Biochemist: What is the target, and where does the binder sit?

Structural biologist: It is a cadherin domain of human protocadherin-15. The binder, a nanobody, is modelled against several beta strands and their neighbouring loops.

Biochemist: The target sequence is RPLTYQAAIPELRTPEELNPIIVTPPIQAIDQDRNIQPPSDRPGILYSILVGTPEDYPRFFHMHPRTAELSLLEPVNRDFHQKFDLVIKAEQDNGHPLPAFAGLHIEILDENNQSPYF

The starting nanobody, numbered sequentially like the target, is QVQLQESGGGLVQPGGSLRLSCAASGFTVDDAITSWVRQAPGEGREWVSTIFADFGATYYADSVEGRFTIARDNVKNTLYLLMDSLKSDDTAVYYCARQSDPGPFYDYGYWGQGTQVTVSS

Computed backbone of the complex, before any changes:
């Protein structure tokens, strides 16, 4: 069973309040299985969000191509978006790498919900 | 012990169709990101298609989009690649592969032995 990267952010917060979004575990892909890696040069991994649900996810999220840092672009209203399920692609920038894929689940937390009394 | 075993390859004429199968054991195909990768003689490996665990989304290399379909059967625990409109450029050994978990998604940690597809007139 693969692990899915997880993030949870409160609704209605601005990018300034939340960025960068904390993802658990930290997103990282490493080209270690073959040749491993160019020691003194850049590792050459490019990250992107390939697809996701709901389809308007690009309005809200951006992933830095080199670091995989996830950023919020505008506040999310939980009345309309309770969660996002994204697919992240990582590929080497040296020509013909096999791409790697991972899932990322982003939960939108209710900021003002009060517990009912018993 | 994750294991993957491909089958269904063969010789086919251009424009023909084939269905490749990949029987999986040691994991369930709906719990993992799984892919088809091919390698033509004398060339590097080329990614073909991936089906994703979380919501089953599928993605294809540009060279096969519209002609190939990746699918899975959770009851038989089997991954499929349905190939239509085959061309000579599709001649290759086709492998199914599963990405490692957890964490880094940099490698295809598990591979089958491959099945040969030959498209020739």
């Amino acid at each position: 069973r693969p692990l899915t990267y997880q993030a949870a952010i409160p609704e209605l917060r601005t990018p300034e309040e939340l960025n960068p979004i904390i993802v658990t575990p930290p997103i990282q892909a490493i080209d270690q299985d073959r040749n491993i890696q160019p020691p003194s040069d850049r590792p050459g991994i490019l990250y992107s969000i390939l697809v996701g649900t709901p389809e308007d996810y690009p309005r809200f999220f951006h992933m830095h191509p080199r670091t995989a840092e996830l950023s919020l672009l505008e506040p999310v209203n939980r009345d309309f978006h309770q969660k996002f399920d994204l697919v992240i692609k990582a590929e080497q920038d040296n020509g013909h790498p096999l791409p790697a894929f991972a899932g990322l689940h982003i939960e939108i937390l209710d900021e003002n919900n009060q517990s009912p009394y018993f | 012990q994750v294991q993957l075993q491909e089958s269904g390859g063969g010789l086919v004429q251009p424009g023909g169709s084939l269905r490749l199968s990949c029987a999986a054991s040691g994991f369930t195909v709906d719990d993992a990101i799984t892919s088809w990768v091919r390698q033509a003689p004398g060339e590097g490996r080329e990614w073909v298609s991936t089906i994703f665990a979380d919501f089953g989304a599928t993605y294809y290399a540009d060279s096969v989009e519209g002609r190939f379909t990746i699918a899975r059967d959770n009851v038989k625990n089997t991954l499929y690649l349905l190939m239509d409109s085959l061309k000579s450029d599709d001649t290759a050994v086709y492998y199914c592969a599963r990405q490692s978990d957890p964490g880094p998604f940099y490698d295809y940690g598990y591979w089958g032995q491959g099945t040969q597809v030959t498209v020739s007139s």

Structural biologist: All the structures and binding outcomes here are computer predictions, not measurements.

Biochemist: How does I33T/Y108E compare with the start, our initial reference?

Structural biologist: It scores below. In the reference, CDR3's Tyr108 lies against target Leu98 and Pro99 and hydrogen-bonds to the latter's backbone, while CDR1's Ile33 grazes target Pro2 and Phe101. Glutamate may suit that nonpolar patch poorly, but the candidate cannot be placed reliably, and neither swap is isolated.

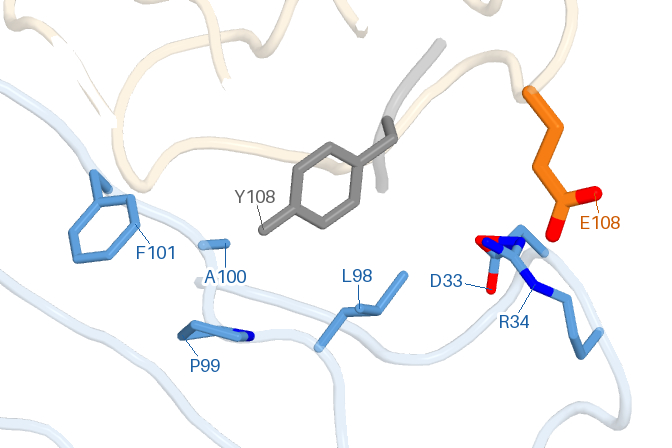
Y108E overlaid on the earlier pose, with the old side chain gray, the new one orange and target residues, including Leu98 and Pro99, blue. Each close-up shows one of several predicted models, with close polar atoms joined by dashes; the text goes by what most predictions agree on, which may be fewer bonds.

Biochemist: What about D54S/F105L?

Structural biologist: Predicted binding is essentially unchanged. Position 54 in CDR2 loses its hydrogen bond to target Thr4. In CDR3, leucine retains target Ala29, Tyr47, Ala90 and Ala102, only part of the largely hydrophobic pocket around the binder's Phe105. Binder Phe55 picks up target Thr53. The reference stays.

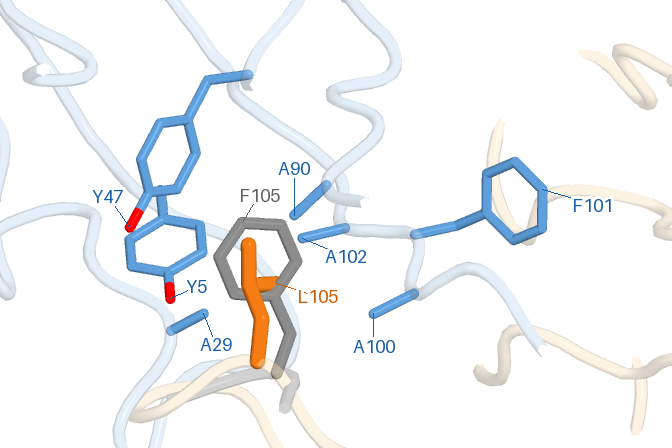
F105L among target Ala29, Tyr47, Ala90 and Ala102.

Biochemist: And D101E/Y108F?

Structural biologist: Predicted binding is reduced. Binder Asp101 has no stable contact to lose, whereas phenylalanine at 108 lacks tyrosine's hydrogen-bonding hydroxyl. That could be the cost, though there is no trustworthy pose to inspect.

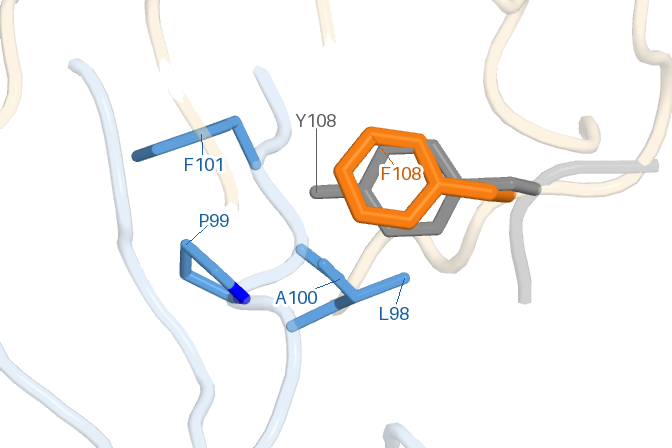
Y108F overlaid on the earlier pose, beside target Leu98 and Pro99.

Biochemist: How does Y59F/P104I fare?

Structural biologist: It scores above the start and becomes the reference. Without its hydroxyl, CDR2's ring at 59 touches target Val51 and Val87 as well as Leu50, plausibly a better nonpolar match. In CDR3, position 104 trades a glancing contact with target Tyr5 for others with Ile30, Gln32 and Ala100. Binder Phe52 gains target Gly103, and framework Arg45 leaves target Leu98. Either swap could be responsible.

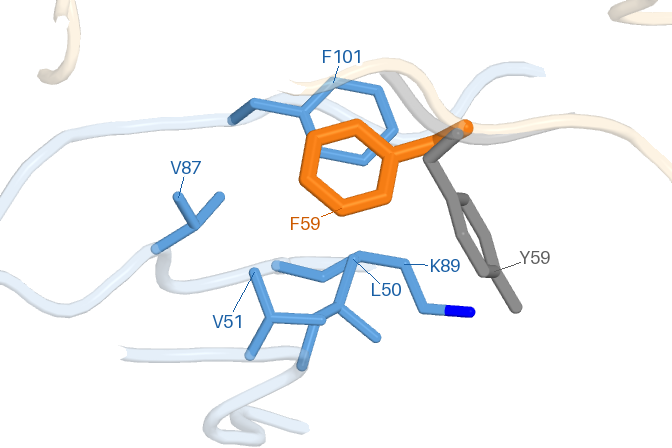
Y59F beside target Leu50, Val51 and Val87.

Biochemist: What does F52L/D54N do?

Structural biologist: It is predicted to be deleterious. Leucine keeps target Val87 and Phe101 but misses Ala102 and Gly103. Binder Asp54 forms a salt bridge with target Arg1 in this reference, whereas uncharged asparagine merely brushes target Pro2. Both losses may contribute.

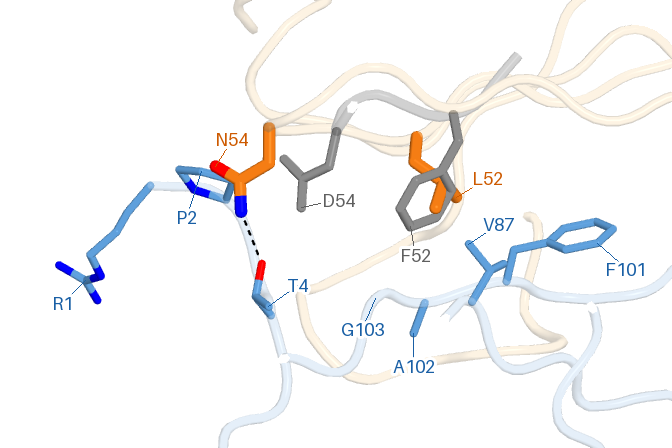
F52L/D54N with target Arg1, Pro2, Val87 and Phe101.

Biochemist: And D31R, in CDR1?

Structural biologist: It scores below the reference. Aspartate skims target Arg1 and Pro2, and arginine skims target Leu3. Charge repulsion is conceivable, but such faint contacts explain little.

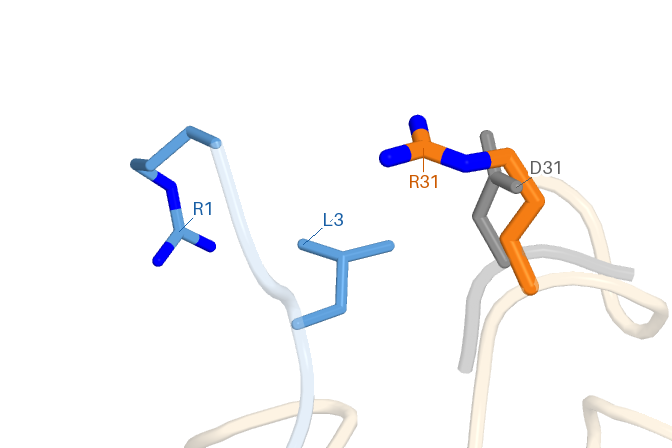
D31R near target Arg1 and Leu3.

Biochemist: What happens with T50N/P102N?

Structural biologist: Predicted binding is greatly reduced. Position 50 in CDR2 still meets target Phe101, but position 102 in CDR3 gives up target Leu3, Tyr5 and Ala102. The nanobody shifts, and its Phe52 loses target Ala102 and Gly103, although new contacts form elsewhere. Removing a rigid proline may loosen the loop, but the swaps cannot be separated.

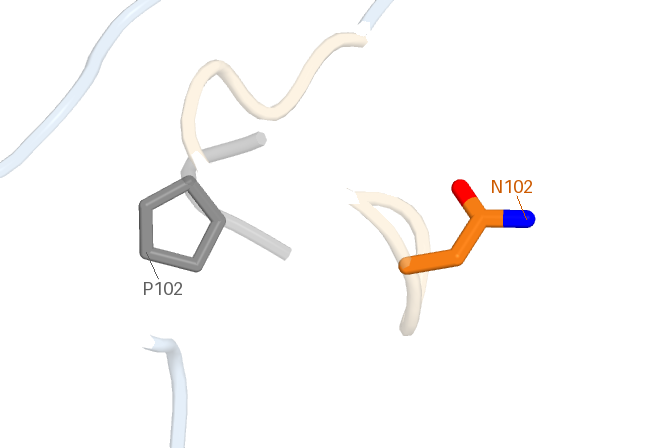
P102N, with the old binder overlaid on the new pose and no target residue close enough to draw.

Biochemist: How about F52E/I104T?

Structural biologist: That candidate scores below the reference. Glutamate retains only target Val87, losing Phe101, Ala102 and Gly103, and its charge probably suits this surface poorly. Binder Thr104 just grazes target Ile30, where isoleucine's contacts are already light.

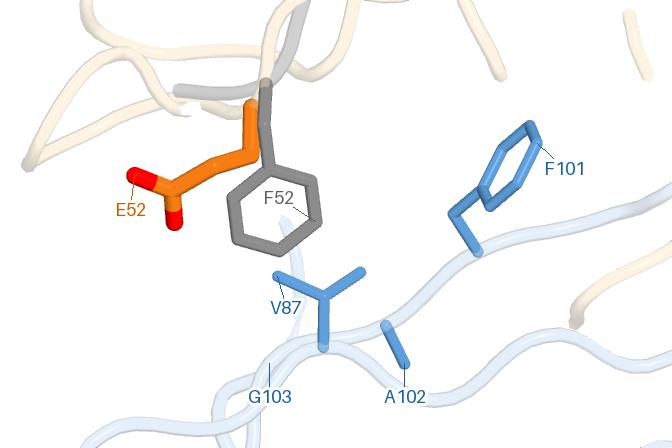
F52E with target Val87, Phe101, Ala102 and Gly103.

Biochemist: And Y106H?

Structural biologist: Predicted binding is greatly improved, making this the reference. Tyrosine at this CDR3 position rests against target Gln92, while histidine only brushes target Ile30 and Ala100. Those contacts don't explain the gain. Perhaps the smaller ring lets the loop settle better.

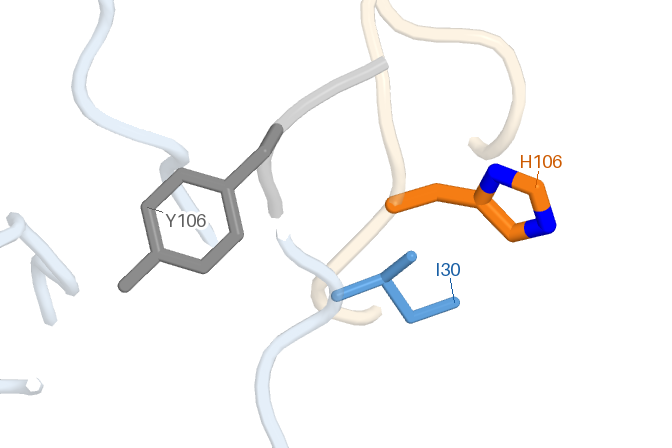
Y106H near target Ile30, with the old binder overlaid on the new pose.

Biochemist: What does F105V do?

Structural biologist: It scores far below the new reference. Phenylalanine sits among target residues including Ile27, Ala29, Tyr47, Ile88 and Ala102, and makes a backbone hydrogen bond to target Tyr5. Valine instead touches target Asp31, Ala90 and Gln92 and pairs backbones with Ile30. The pose moves, breaking the backbone bond between binder Gly103 and target Gly103. Valine is probably too short for the pocket.

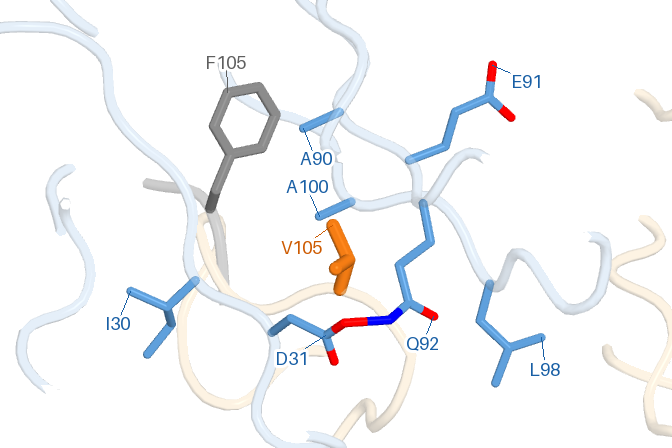
F105V near target Ile30, Asp31, Ala90 and Gln92, with the old binder overlaid on the new pose.

Biochemist: And I33W/D54S?

Structural biologist: The pair is predicted to be deleterious. Tryptophan extends isoleucine's contact with target Phe101 to Val87 and Ala102, but binder Phe52 loses that same alanine, suggesting crowding. Position 54 has no lasting contact either way.

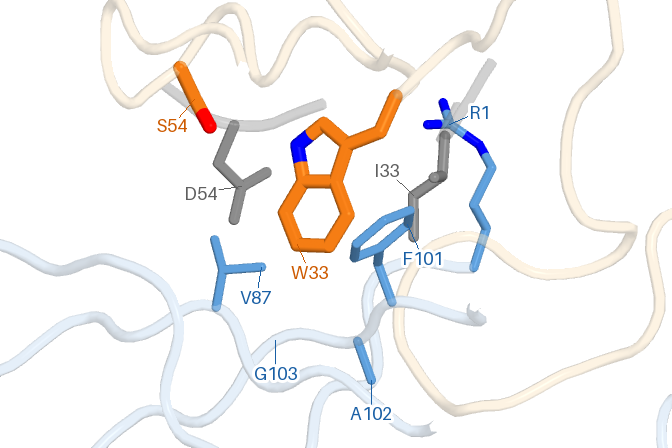
I33W/D54S with target Arg1, Val87, Phe101 and Ala102.

Biochemist: How does T50S/F105M compare?

Structural biologist: Predicted binding is sharply reduced. Serine keeps threonine's contact with target Phe101. Methionine occupies much of the pocket and pairs backbones with target Ile30, but misses target Ile27, Gln28 and Ala102. The hydrogen bonds to target Tyr5 and Gly103 also disappear. A flexible chain may anchor CDR3 less well than a ring, though serine could contribute.

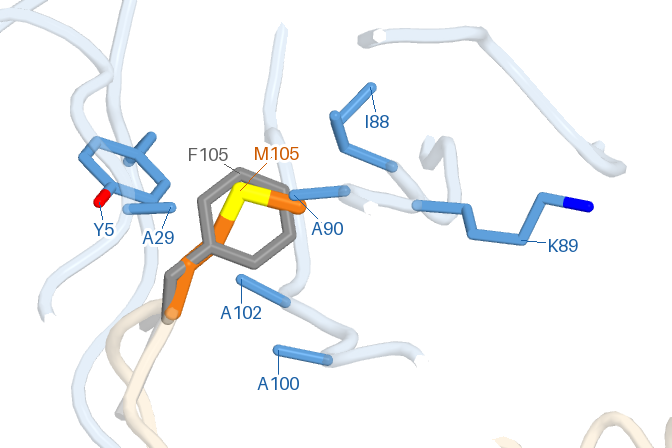
F105M among target Tyr5, Ala29, Ile88 and Ala90.

Biochemist: What about D31A?

Structural biologist: It scores below the reference. Neither side chain touches the target consistently, so the contacts offer no explanation.

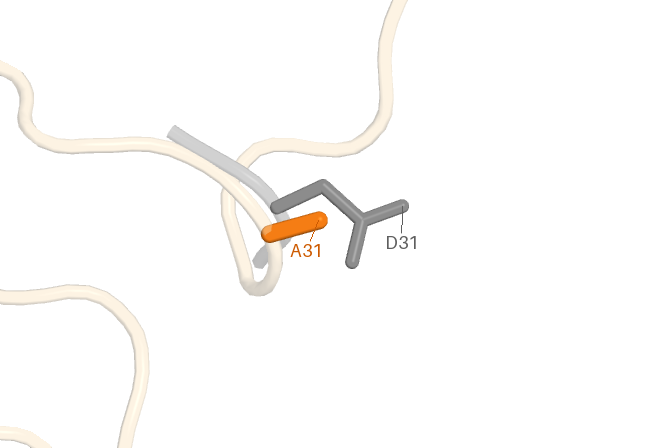
D31A, with no target residue near enough to show.

Biochemist: And Y108F alone?

Structural biologist: It is predicted to be strongly deleterious. The hydrogen bond to target Pro99's backbone goes, and the ring leaves target Leu98 for Phe101. Binder Trp47 and Gln99 also lose target Leu98 and Ala100, respectively. The hydroxyl seems to hold this region in place.

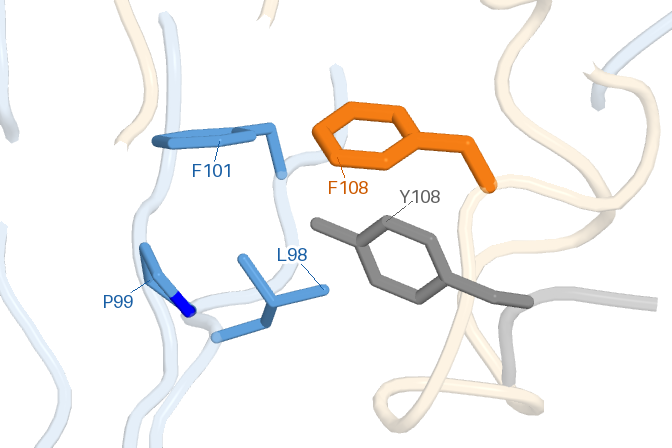
Y108F beside target Leu98, Pro99 and Phe101.

Biochemist: What does T50V do?

Structural biologist: Predicted binding is reduced. Both similarly shaped side chains meet target Phe101. Binder Phe59 loses that residue and Phe105 loses target Gln28, while binder Ile33 gains target Ala102. Threonine's hydroxyl may help arrange its neighbours.

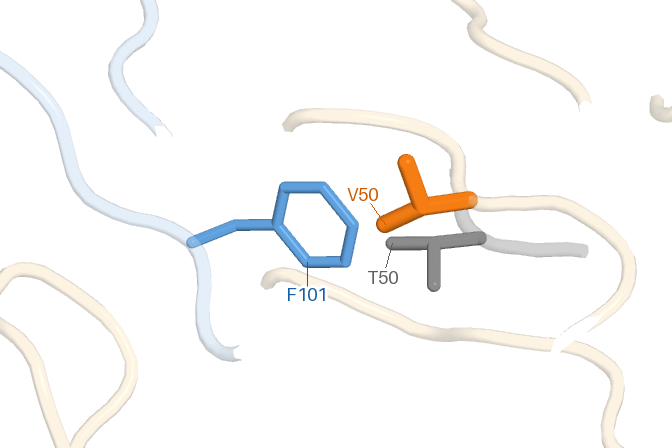
T50V beside target Phe101.

Biochemist: How about P102W/G103M?

Structural biologist: It scores far below the reference. Tryptophan reaches target Ile30, whereas proline has no stable partner in this reference. Methionine touches target Tyr5, Ala29, Ala100 and Ala102, but its backbone bonds to target Ile30 instead of Gly103. Binder Ile104 loses target Thr4 and Tyr5, and binder Phe105 its hydrogen bond. The added bulk probably displaces CDR3.

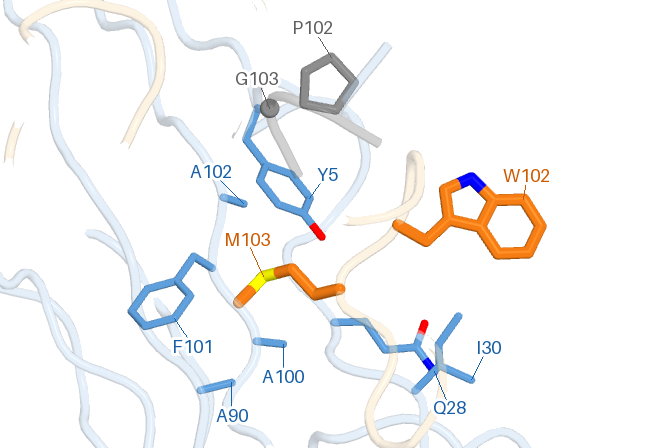
P102W/G103M near target Tyr5, Ile30 and Ala102, with the old binder overlaid on the new pose.

Biochemist: And D54S/I104T?

Structural biologist: It is predicted to be beneficial and becomes the reference. Serine meets target Pro2, where aspartate has no lasting contact. Threonine keeps isoleucine's contacts with target Thr4 and Tyr5, perhaps suiting that partly polar edge. Binder Phe55 gains target Leu86 and Gly103. Both swaps also appear in lower-scoring pairs, so context seems to matter, and neither earns sole credit.

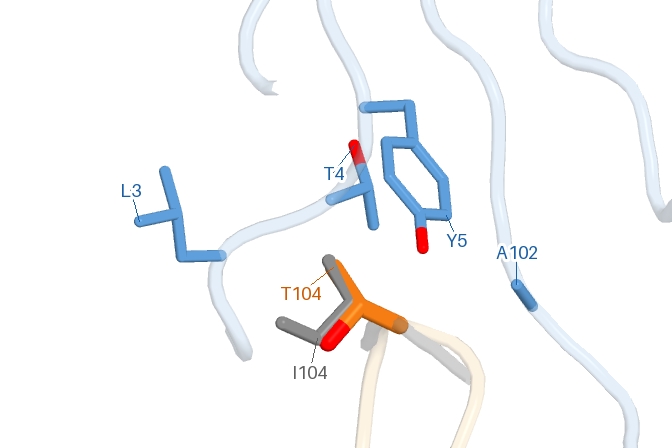
I104T beside target Thr4 and Tyr5.

Biochemist: What happens with F52L/D101I?

Structural biologist: Predicted binding is greatly reduced. Leucine again misses target Ala102 and Gly103, and binder Phe55 loses that glycine too. Isoleucine gives up aspartate's faint touch on target Leu3. The recurring loss suggests position 52 needs its ring, although F52L never appears alone.

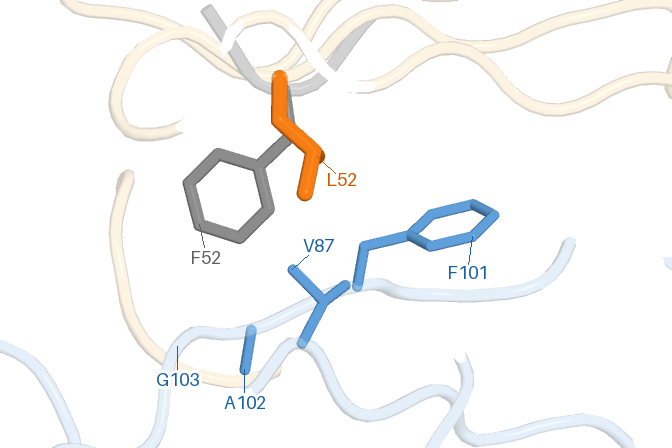
F52L with target Val87, Phe101, Ala102 and Gly103.

Biochemist: And F55L/F105L?

Structural biologist: It scores below the reference. Binder Phe55 covers target Asp85, Leu86, Val87 and Gly103, but leucine only grazes the valine. Binder Leu105 keeps most of the pocket yet misses target Ile27 and Gln28. CDR3 gains backbone bonds to target Ile30 while losing target Gly103 and Thr4. Since F105L appears in a neutral pair earlier, the cost may lie at 55 or depend on the surrounding loop.

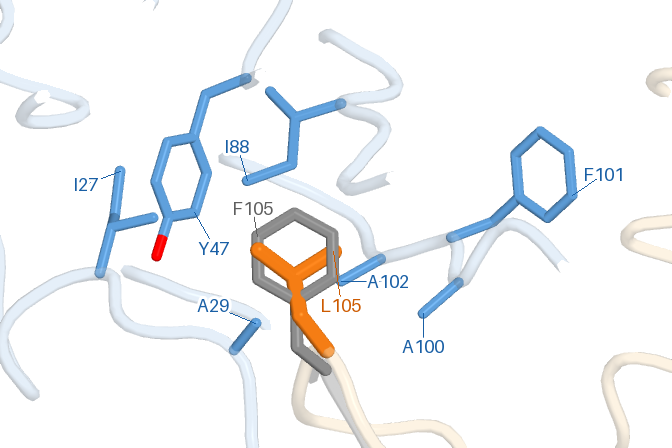
F105L among target Ile27, Ala29, Tyr47 and Ile88.

Biochemist: Which candidate ranks highest overall?

Structural biologist: The one carrying D54S/Y59F/P104T/Y106H relative to the start. It scores far above the start, with a confidently predicted interface.

Its sequence is QVQLQESGGGLVQPGGSLRLSCAASGFTVDDAITSWVRQAPGEGREWVSTIFASFGATFYADSVEGRFTIARDNVKNTLYLLMDSLKSDDTAVYYCARQSDPGTFHDYGYWGQGTQVTVSS

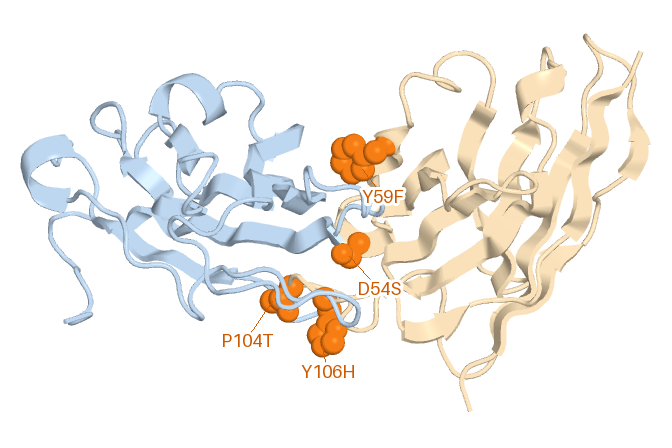
The final complex, with the target pale blue, the binder pale orange and side chains differing from the start as orange spheres.

Biochemist: So what does this target want from a binder?

Structural biologist: The predictions favor aromatic anchors on the binder: Phe105 in the pocket around target Tyr47 and Ile88, Tyr108 with its hydroxyl at target Pro99's backbone, and Phe52, Phe55 and Phe59 around target Val87. Binder Ile33 and Thr50 meet target Phe101, while framework Val37, Trp47 and Trp111 cover target Leu98.

On the binder, they also favor His106, Ser54 together with Thr104, Asp31 for unclear reasons, and a glycine at 103 that pairs with the target's backbone. They generally disfavor shrinking the anchors, especially to valine at 105, removing the hydroxyl at 50 or 108, and adding bulk at 33 or across 102 and 103.